Client: The target is a type II toxin-antitoxin system RelE/ParE family toxin from Rhodobacterales: MQVLAHPLLRRDIEGLAEHVHAVSGSADAARRRLREVHDLIEQVIENPSLGTSVGEALPGWRVRHGGRGRRITLVFRHDAEADEIHLALVSFGGEDWANRSPGRTTHFPDR

The starting antibody Fv is: VH: QVQLLESGAELARPGASVKLSCKASGYTYTDDISQWVRQRPGQGLEWIGAIRFSDGRTRYSQKFKGKATLTADTSSSTASMQLSSLASEDSAVYYCARENDYDDYWGQGTSVTVSS VL: DIQMTQSPSSLSASLGGKVTITCKANQDVLPFLAWYQHKPGKGPRLLIYYASLRESGISSRFSGSGSGRDYSFSISNLEPEDAATYYCLQHFTGTATFGGGTKLEIK

Computed backbone of the complex, before any changes:
């Protein structure tokens, strides 16, 4: 199984860490949230059936929440035929991942 | 002042098993990840596997599946690795590591020597 | 398991100089990549995590960058204590993989 990240996924993760550091004043708090992002990605790779459907307009796309307080959100799709997992976006807190999802379903890099 | 207290050096015969342990002290939070790494003589570091204390979830390098078995005991803050079916190529220095929300701690290494 | 190619395997440099070490993965590892220092008789020491973030207490002379499959690590203003073997570690898909290591000597 191959894992493909949307080109903007890194900016999501970096933005999450920067936000947590800025709000808390703590590099340790940001490190903890990065660990939680990593754990959520691992869980989805191991079991892509986790989470719930993003919505009717995006069939096959799923969302899973994780981390302390369930404040981290990962949007992904499992293409079982191609044996691929596509990681579309990561959000934190009250960020509107649902409205961001349609813009993230294309432009994944080739294998 | 966190310390990782490692079990002592091991001398084993081919085909035997050994169990290495790694206990954290000076530390109040136990929802950690423990990792194990080895270095054979003249070689680089090899990642063996990891275990999460909170749920016992394990990960193994493909090379060490069936060779290493990781366990964790939250009440004693101890992670253990059992190495089975030992062969001469398993002679190495073995390191444990503990990762929490704040820091990454490493032991000084435990020698395992397999000889007939 | 993801394979990591680290280069160079050894390196010699002068005090006050700068060195750069690279790691390349055989697939995208996102920025879940760390850099370690290892000296004989001691445990490994984490320097950089998440490709570019310095561990607490690590000098700003150490830096990391990169994304996707390609990562770099640099040490500026070299000091004698920087003599060690350096390793990248990817930790993306549930298992981790070290690069082959780079032995740094200071002239």
């Amino acid at each position: 199984m191959q894992v493909l990240a949307h080109p903007l996924l890194r900016r999501d993760i970096e933005g999450l860490a920067e936000h947590v550091h800025a709000v808390s004043g703590s590099a340790d708090a940001a490190r903890r949230r990065l660990r939680e992002v990593h754990d959520l990605i691992e869980q989805v790779i191991e079991n892509p059936s986790l989470g719930t459907s993003v919505g009717e307009a995006l069939p096959g796309w799923r969302v899973r929440h994780g981390g302390r307080g369930r404040r981290i959100t990962l949007v992904f799709r499992h293409d079982a035929e191609a044996d691929e997992i596509h990681l579309a976006l990561v959000s934190f807190g009250g960020e509107d991942w649902a409205n961001r999802s349609p813009g993230r379903t294309t432009h994944f890099p080739d294998r | 002042q966190v310390q990782l207290l490692e079990s002592g050096a091991e001398l084993a015969r081919p085909g035997a098993s050994v169990k290495l342990s790694c206990k954290a002290s000076g530390y109040t939070y136990t929802d950690d990840i423990s990792q194990w790494v080895r270095q054979r003589p003249g070689q680089g570091l090899e990642w063996i596997g990891a275990i999460r204390f909170s749920d016992g979830r394990t990960r193994y390098s493909q090379k060490f599946k069936g060779k290493a078995t990781l366990t964790a005991d939250t009440s004693s803050s101890t992670a253990s690795m059992q190495l089975s079916s030992l062969a001469s190529e398993d002679s190495a220095v073995y390191y444990c590591a503990r990762e929490n929300d704040y820091d990454d701690y490493w032991g000084q290494g435990t020698s395992v020597t397999v000889s007939s | 398991d993801i394979q990591m190619t680290q280069s160079p395997s050894s390196l010699s440099a002068s005090l006050g100089g700068k060195v750069t070490i690279t790691c390349k993965a055989n697939q995208d590892v996102l920025p879940f990549l760390a850099w370690y220092q290892h000296k004989p008789g001691k445990g490994p020491r984490l320097l950089i995590y998440y490709a570019s973030l310095r561990e607490s207490g690590i000098s700003s002379r150490f830096s990391g960058s990169g994304s996707g499959r390609d990562y770099s690590f640099s040490i500026s203003n070299l000091e004698p204590e920087d003599a060690a073997t350096y390793y990248c570690l990817q930790h993306f898909t549930g298992t981790a993989t070290f690069g082959g290591g780079t032995k740094l000597e200071i002239k």

All structures and outcomes here are model predictions, untested by experiment.

The first trial is heavy Asp103 to Gly, numbering each chain sequentially. The aspartate only grazes target Arg31. Is this variant a weaker or stronger partner?

Consultant: Stronger, the prediction suggests. Glycine also just grazes Arg31, and neighbouring binder residues lose contacts, so the contacts don't explain the gain. Gly103 enters the working design.

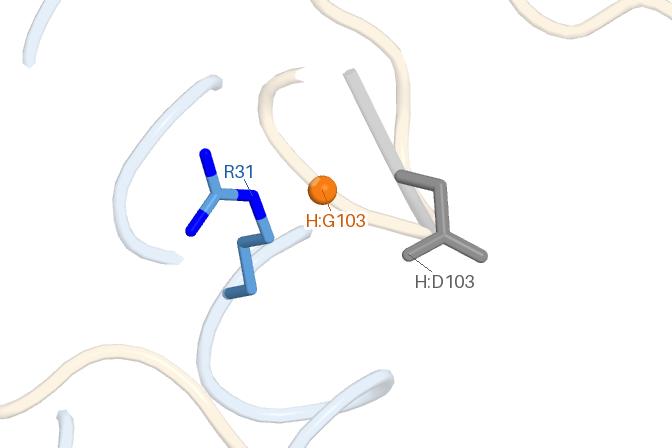
Heavy Asp103 to Gly beside target Arg31, with the old side chain gray, the new orange and target residues blue. The close-ups each come from a single predicted structure, whose polar contacts are dashed; the discussion ignores those that don't recur across predictions.

Client: Heavy Asp31 makes a backbone hydrogen bond with target Arg35, and light Tyr49 brushes target Arg31 and Leu34. Will heavy Asp31 to Glu with light Tyr49 to Trp engage the target more strongly?

Consultant: No, far less strongly, by prediction. No reliable bound arrangement emerges, so neither replacement can be singled out. Both are dropped.

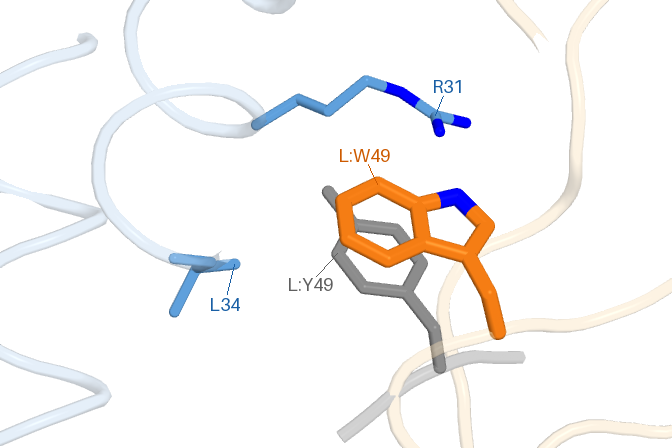
Light Tyr49 to Trp, with target Arg31 and Leu34.

Client: Light His91 rests against target His38 and makes a backbone hydrogen bond to it. Would you expect His91 to Asn to destabilise the complex?

Consultant: No, predicted stability stays about the same. Asparagine keeps the bond without the packing, suggesting that packing is dispensable. His91 stays.

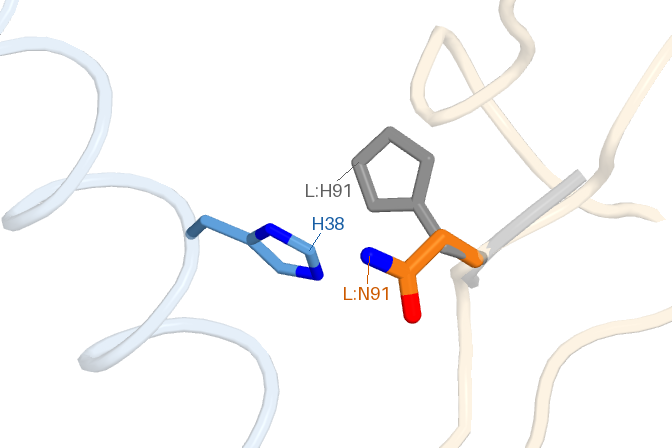
Light His91 to Asn, with target His38.

Client: Heavy Asn100, in CDR-H3, skims target Arg31 and Arg35. Would Asn100 to Trp compromise the binder's hold?

Consultant: Yes, a weaker hold is predicted. Tryptophan hardly reaches Arg35, and heavy Glu99 loses its salt bridge to that arginine, perhaps because the bulky ring disturbs the loop.

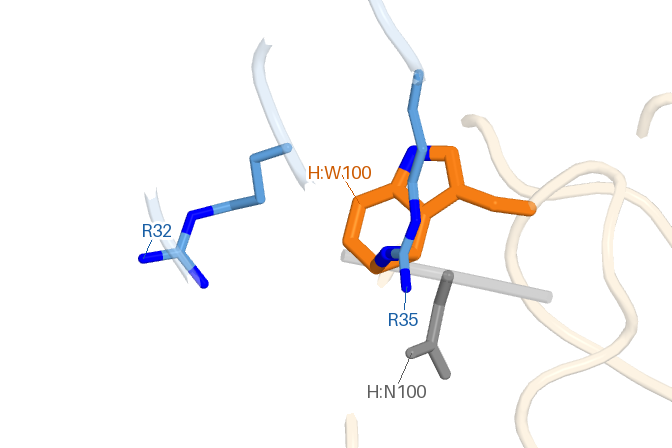
Heavy Asn100 to Trp near target Arg32 and Arg35, the old binder overlaid on the new pose.

Client: Light Phe32 lies against target His38 and Ile41. How should Phe32 to Gln rank against the working design?

Consultant: Below it in predicted binding. Glutamine contacts and hydrogen-bonds His38 but leaves Ile41, and light His91 loses its backbone bond. This helical patch probably prefers a hydrophobic ring.

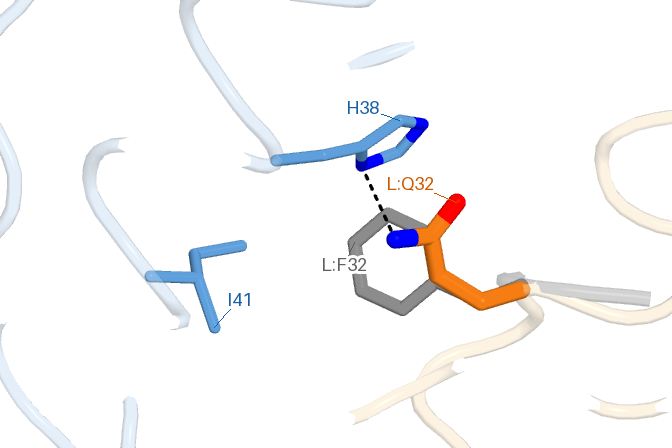
Light Phe32 to Gln, with target His38 and Ile41.

Client: Light Tyr50 contacts target Leu34 and hydrogen-bonds its backbone, while light Ala51 has no steady partner. Does Tyr50 to Thr with Ala51 to Asp make a weaker or stronger binder?

Consultant: Stronger, as modelled. Thr50 still meets Leu34, and Asp51 forms a salt bridge with target Arg10, despite the like charge of target Glu14 nearby. Light Leu30 gains a backbone bond to Arg10. The bridge plausibly helps, though this trial cannot separate the replacements. Both join the working design.

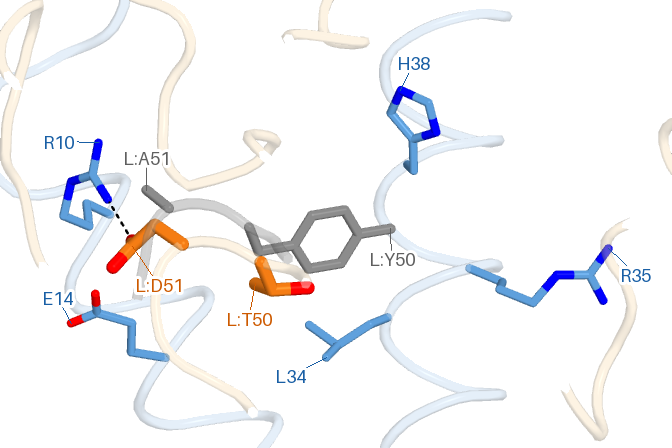
Light Tyr50 to Thr and Ala51 to Asp, with target Arg10, Glu14 and Leu34.

Client: Heavy Asp101 leans on target Arg32 and salt-bridges target Arg35. Will Asp101 to Glu let the binder engage more strongly?

Consultant: No, much less strongly, the prediction says. Glutamate keeps the Arg32 contact but loses the bridge. With the charge unchanged, the extra methylene probably misplaces the carboxylate.

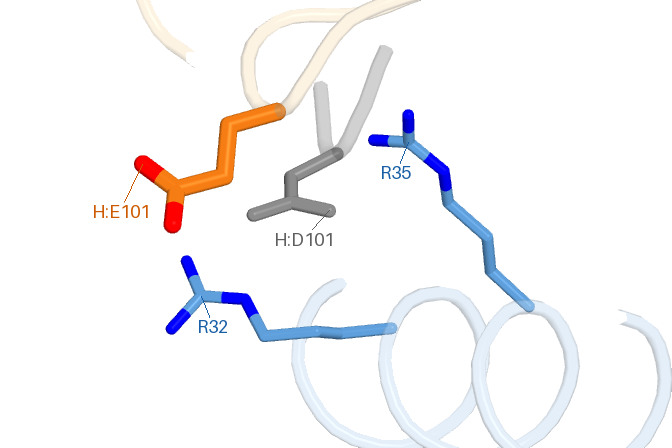
Heavy Asp101 to Glu, with target Arg32 and Arg35.

Client: Light Phe32 now contacts target Ile13, His38 and Ile41, and light Gly94 makes a backbone bond to target Glu42. Would Phe32 to Asn with Gly94 to Asn destabilise the complex?

Consultant: Yes, severe destabilisation is predicted. Asn32 keeps only His38, Asn94 has no lasting contact, and light Leu30 and Pro31 lose some packing. Removing the ring probably hurts again, though Asn94 may contribute.

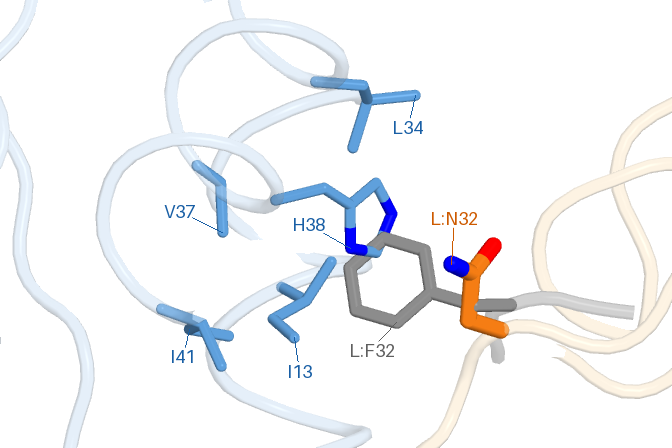
Light Phe32 to Asn, with target Ile13, His38 and Ile41.

Client: Heavy Ile33 grazes target Arg35. Light Leu30 nestles against target Ala5 and Leu9, besides its bond to Arg10. Would heavy Ile33 to Glu with light Leu30 to Trp compromise the hold?

Consultant: Yes, the expected loss is large, and the variant cannot be placed confidently on the target. Tryptophan may crowd the leucine's site, but the glutamate could also be responsible.

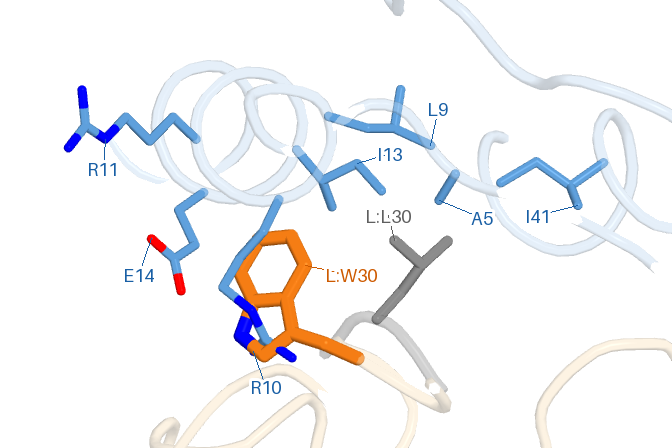
Light Leu30 to Trp, overlaid on the earlier design's pose near target Ala5, Leu9 and Arg10.

Client: Light Asp51 bridges to target Arg10, near target Glu14. How should Asp51 to Lys rank?

Consultant: Far below the working design in computed binding. Lysine pairs with Glu14 instead, and light Asp28 picks up Arg10, yet these bridges don't compensate. Pairing with Arg10 from position 51 seems to matter more than relieving the repulsion.

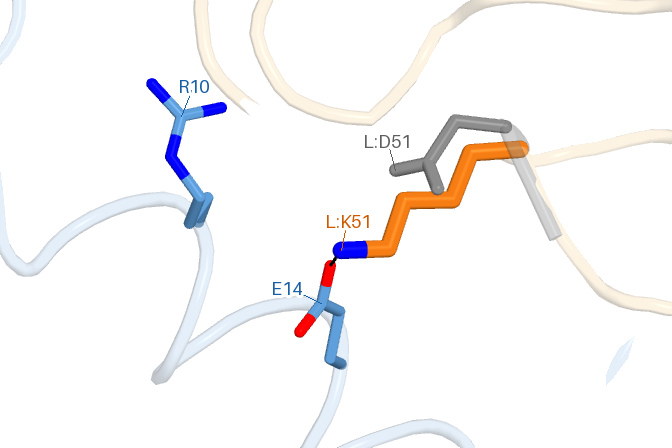
Light Asp51 to Lys, with target Arg10 and Glu14.

Client: Light Glu55 forms a salt bridge with target Arg31. Is the Glu55 to Asp variant a weaker or stronger partner?

Consultant: Weaker, it appears from the prediction. Aspartate makes no steady contact, probably because it is too short to reach Arg31.

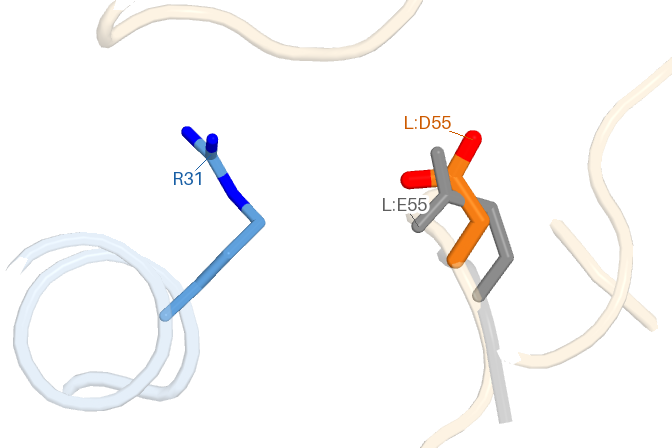
Light Glu55 to Asp, with target Arg31.

Client: Heavy Gly103 skims target Arg31, light Asp51 pairs with target Arg10, and light His91 bonds to target His38. Will Gly103 to Asp, Asp51 to Ala and His91 to Asn together strengthen engagement?

Consultant: No, predicted engagement is far weaker. Asp103 remains marginal and Asn91 keeps the backbone bond, but Ala51 loses the bridge, and light Leu30 and Tyr71 lose hydrogen bonds to Arg10. Since Asn91 alone is neutral in its earlier trial, the two reversions are the likelier causes.

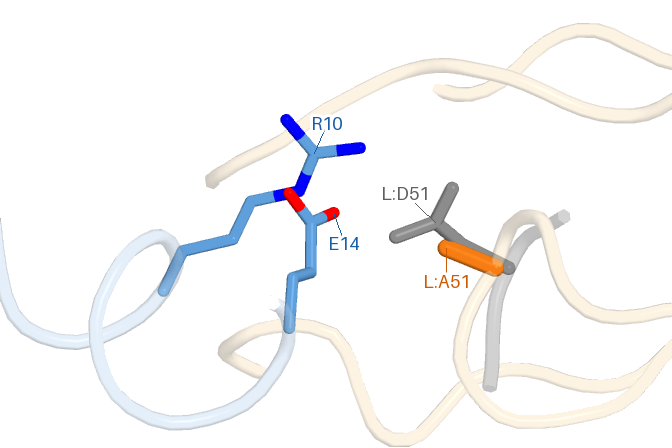
Light Asp51 to Ala, with target Arg10 and Glu14.

Client: Heavy Asp31 has its backbone bond to target Arg35. Heavy Asn100 and Tyr102 brush target Arg31, plus Arg35 and Arg32 respectively. Would you expect Asp31 to Glu, Asn100 to Ala and Tyr102 to Met to destabilise the complex?

Consultant: Yes, greatly, as modelled. Glu31 loses the bond, Ala100 and Met102 scarcely meet the target, and light-chain hydrogen bonds to target Arg10 disappear. Glu31 recurs in poor variants but is never tried alone, so its role is uncertain.

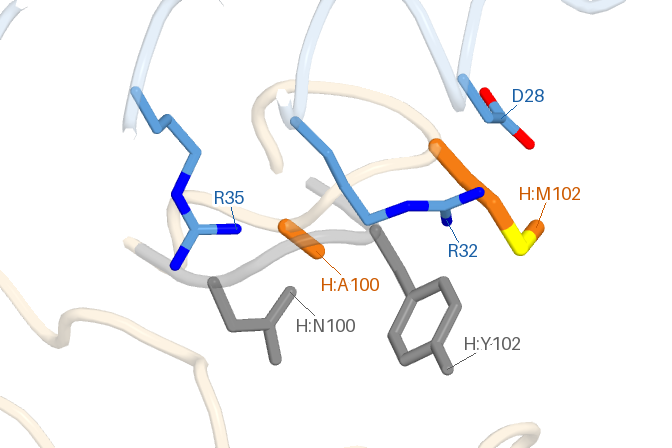
Heavy Asn100 to Ala and Tyr102 to Met, with target Asp28, Arg32 and Arg35.

Client: Light Pro31 contacts target Ile13, light Thr50 meets target Leu34, and light Thr93 rests on target Val3 and Ile45. Would Pro31 to Ile, Thr50 to Tyr and Thr93 to Gly compromise the hold?

Consultant: Unlikely; the hold is predicted to tighten. Ile31 spans target Arg10, Ile13 and Leu34. The restored Tyr50 contacts Leu34 and hydrogen-bonds the backbone of target Arg35. Gly93 touches little, and light Phe92 and Gly94 lose backbone bonds, but Phe92 gains target Ile41. Broader hydrophobic packing may explain the gain, with no single replacement isolated. All three enter the working design.

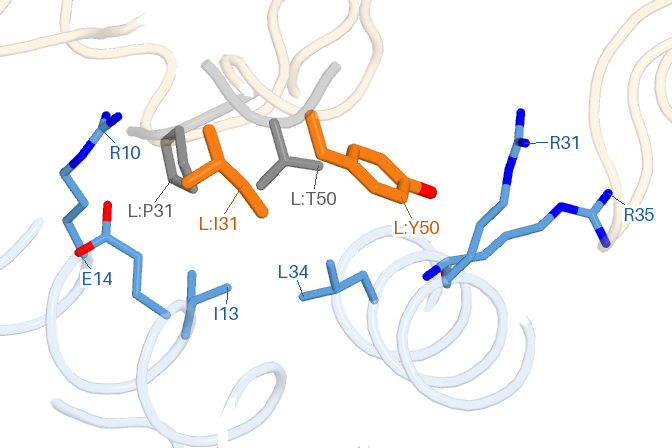
Light Pro31 to Ile and Thr50 to Tyr, with target Arg10, Ile13, Leu34 and Arg35.

Client: Light Gly94 now only grazes target His38 and Glu42. How should Gly94 to Asn rank on its own?

Consultant: Level with the working design in predicted binding. Asparagine makes only glancing contacts. Light Phe92 gains target Leu87 while heavy Arg59 loses its bridge to target Glu46, possibly an even trade. Gly94 stays.

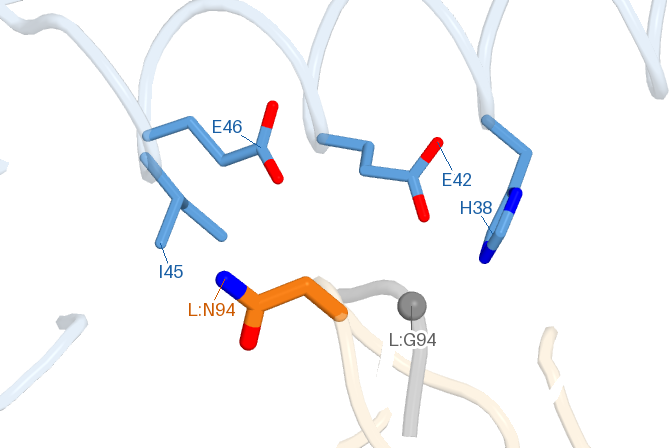
Light Gly94 to Asn, with target His38, Glu42, Ile45 and Glu46.

Client: Heavy Tyr102 now makes a backbone bond to target Arg31, and light Gly93 skims target His38, Glu42 and Ile45. Does Tyr102 to Phe with Gly93 to Tyr give a weaker or stronger partner?

Consultant: Apparently neither, by prediction. Phe102 loses the bond, while Tyr93 settles against target Val3 and Ile45 and light Phe92 regains its bond to His38. These effects may cancel, and neither replacement is kept.

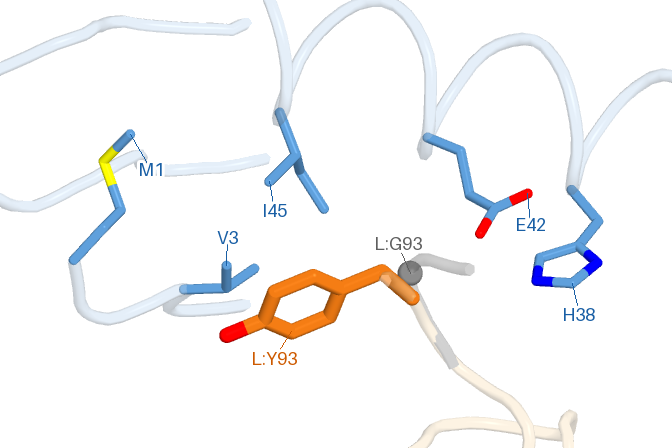
Light Gly93 to Tyr, with target Val3, His38 and Ile45.

Client: Which design is best overall?

Consultant: The one carrying heavy Asp103 to Gly and light Pro31 to Ile, Ala51 to Asp and Thr93 to Gly. It is predicted to bind far better than the start, with a confidently modelled interface: VH: QVQLLESGAELARPGASVKLSCKASGYTYTDDISQWVRQRPGQGLEWIGAIRFSDGRTRYSQKFKGKATLTADTSSSTASMQLSSLASEDSAVYYCARENDYGDYWGQGTSVTVSS VL: DIQMTQSPSSLSASLGGKVTITCKANQDVLIFLAWYQHKPGKGPRLLIYYDSLRESGISSRFSGSGSGRDYSFSISNLEPEDAATYYCLQHFGGTATFGGGTKLEIK

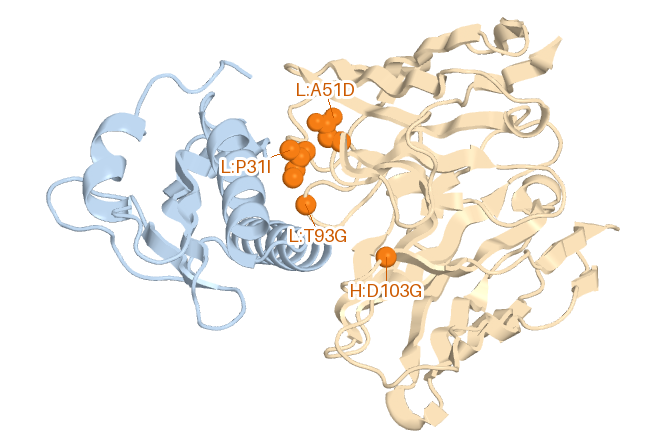
The final complex, target pale blue and binder pale orange, with side chains that differ from the start as orange spheres.

Client: What does this target want from a binder?

Consultant: The predictions favor hydrophobic packing flanked by well-placed acids. Aliphatic light Leu30 and Ile31 and aromatic light Phe32, Tyr50 and Phe92 cover the surface around target Leu9, Ile13, Leu34 and Ile41. Light Asp51 pairs with target Arg10, light Glu55 with target Arg31, and heavy Glu99 and Asp101 with target Arg35. Heavy Arg52, Arg57 and Arg59, never varied, meet target Asp39, Glu42 and Glu46. Glycine is favored over aspartate at heavy 103, while light 91 and 94 tolerate asparagine.

The predictions argue against amides at light 32, lysine at light 51, tryptophan at heavy 100, and exchanging aspartate and glutamate at heavy 101 or light 55, where the acid appears to need a particular reach.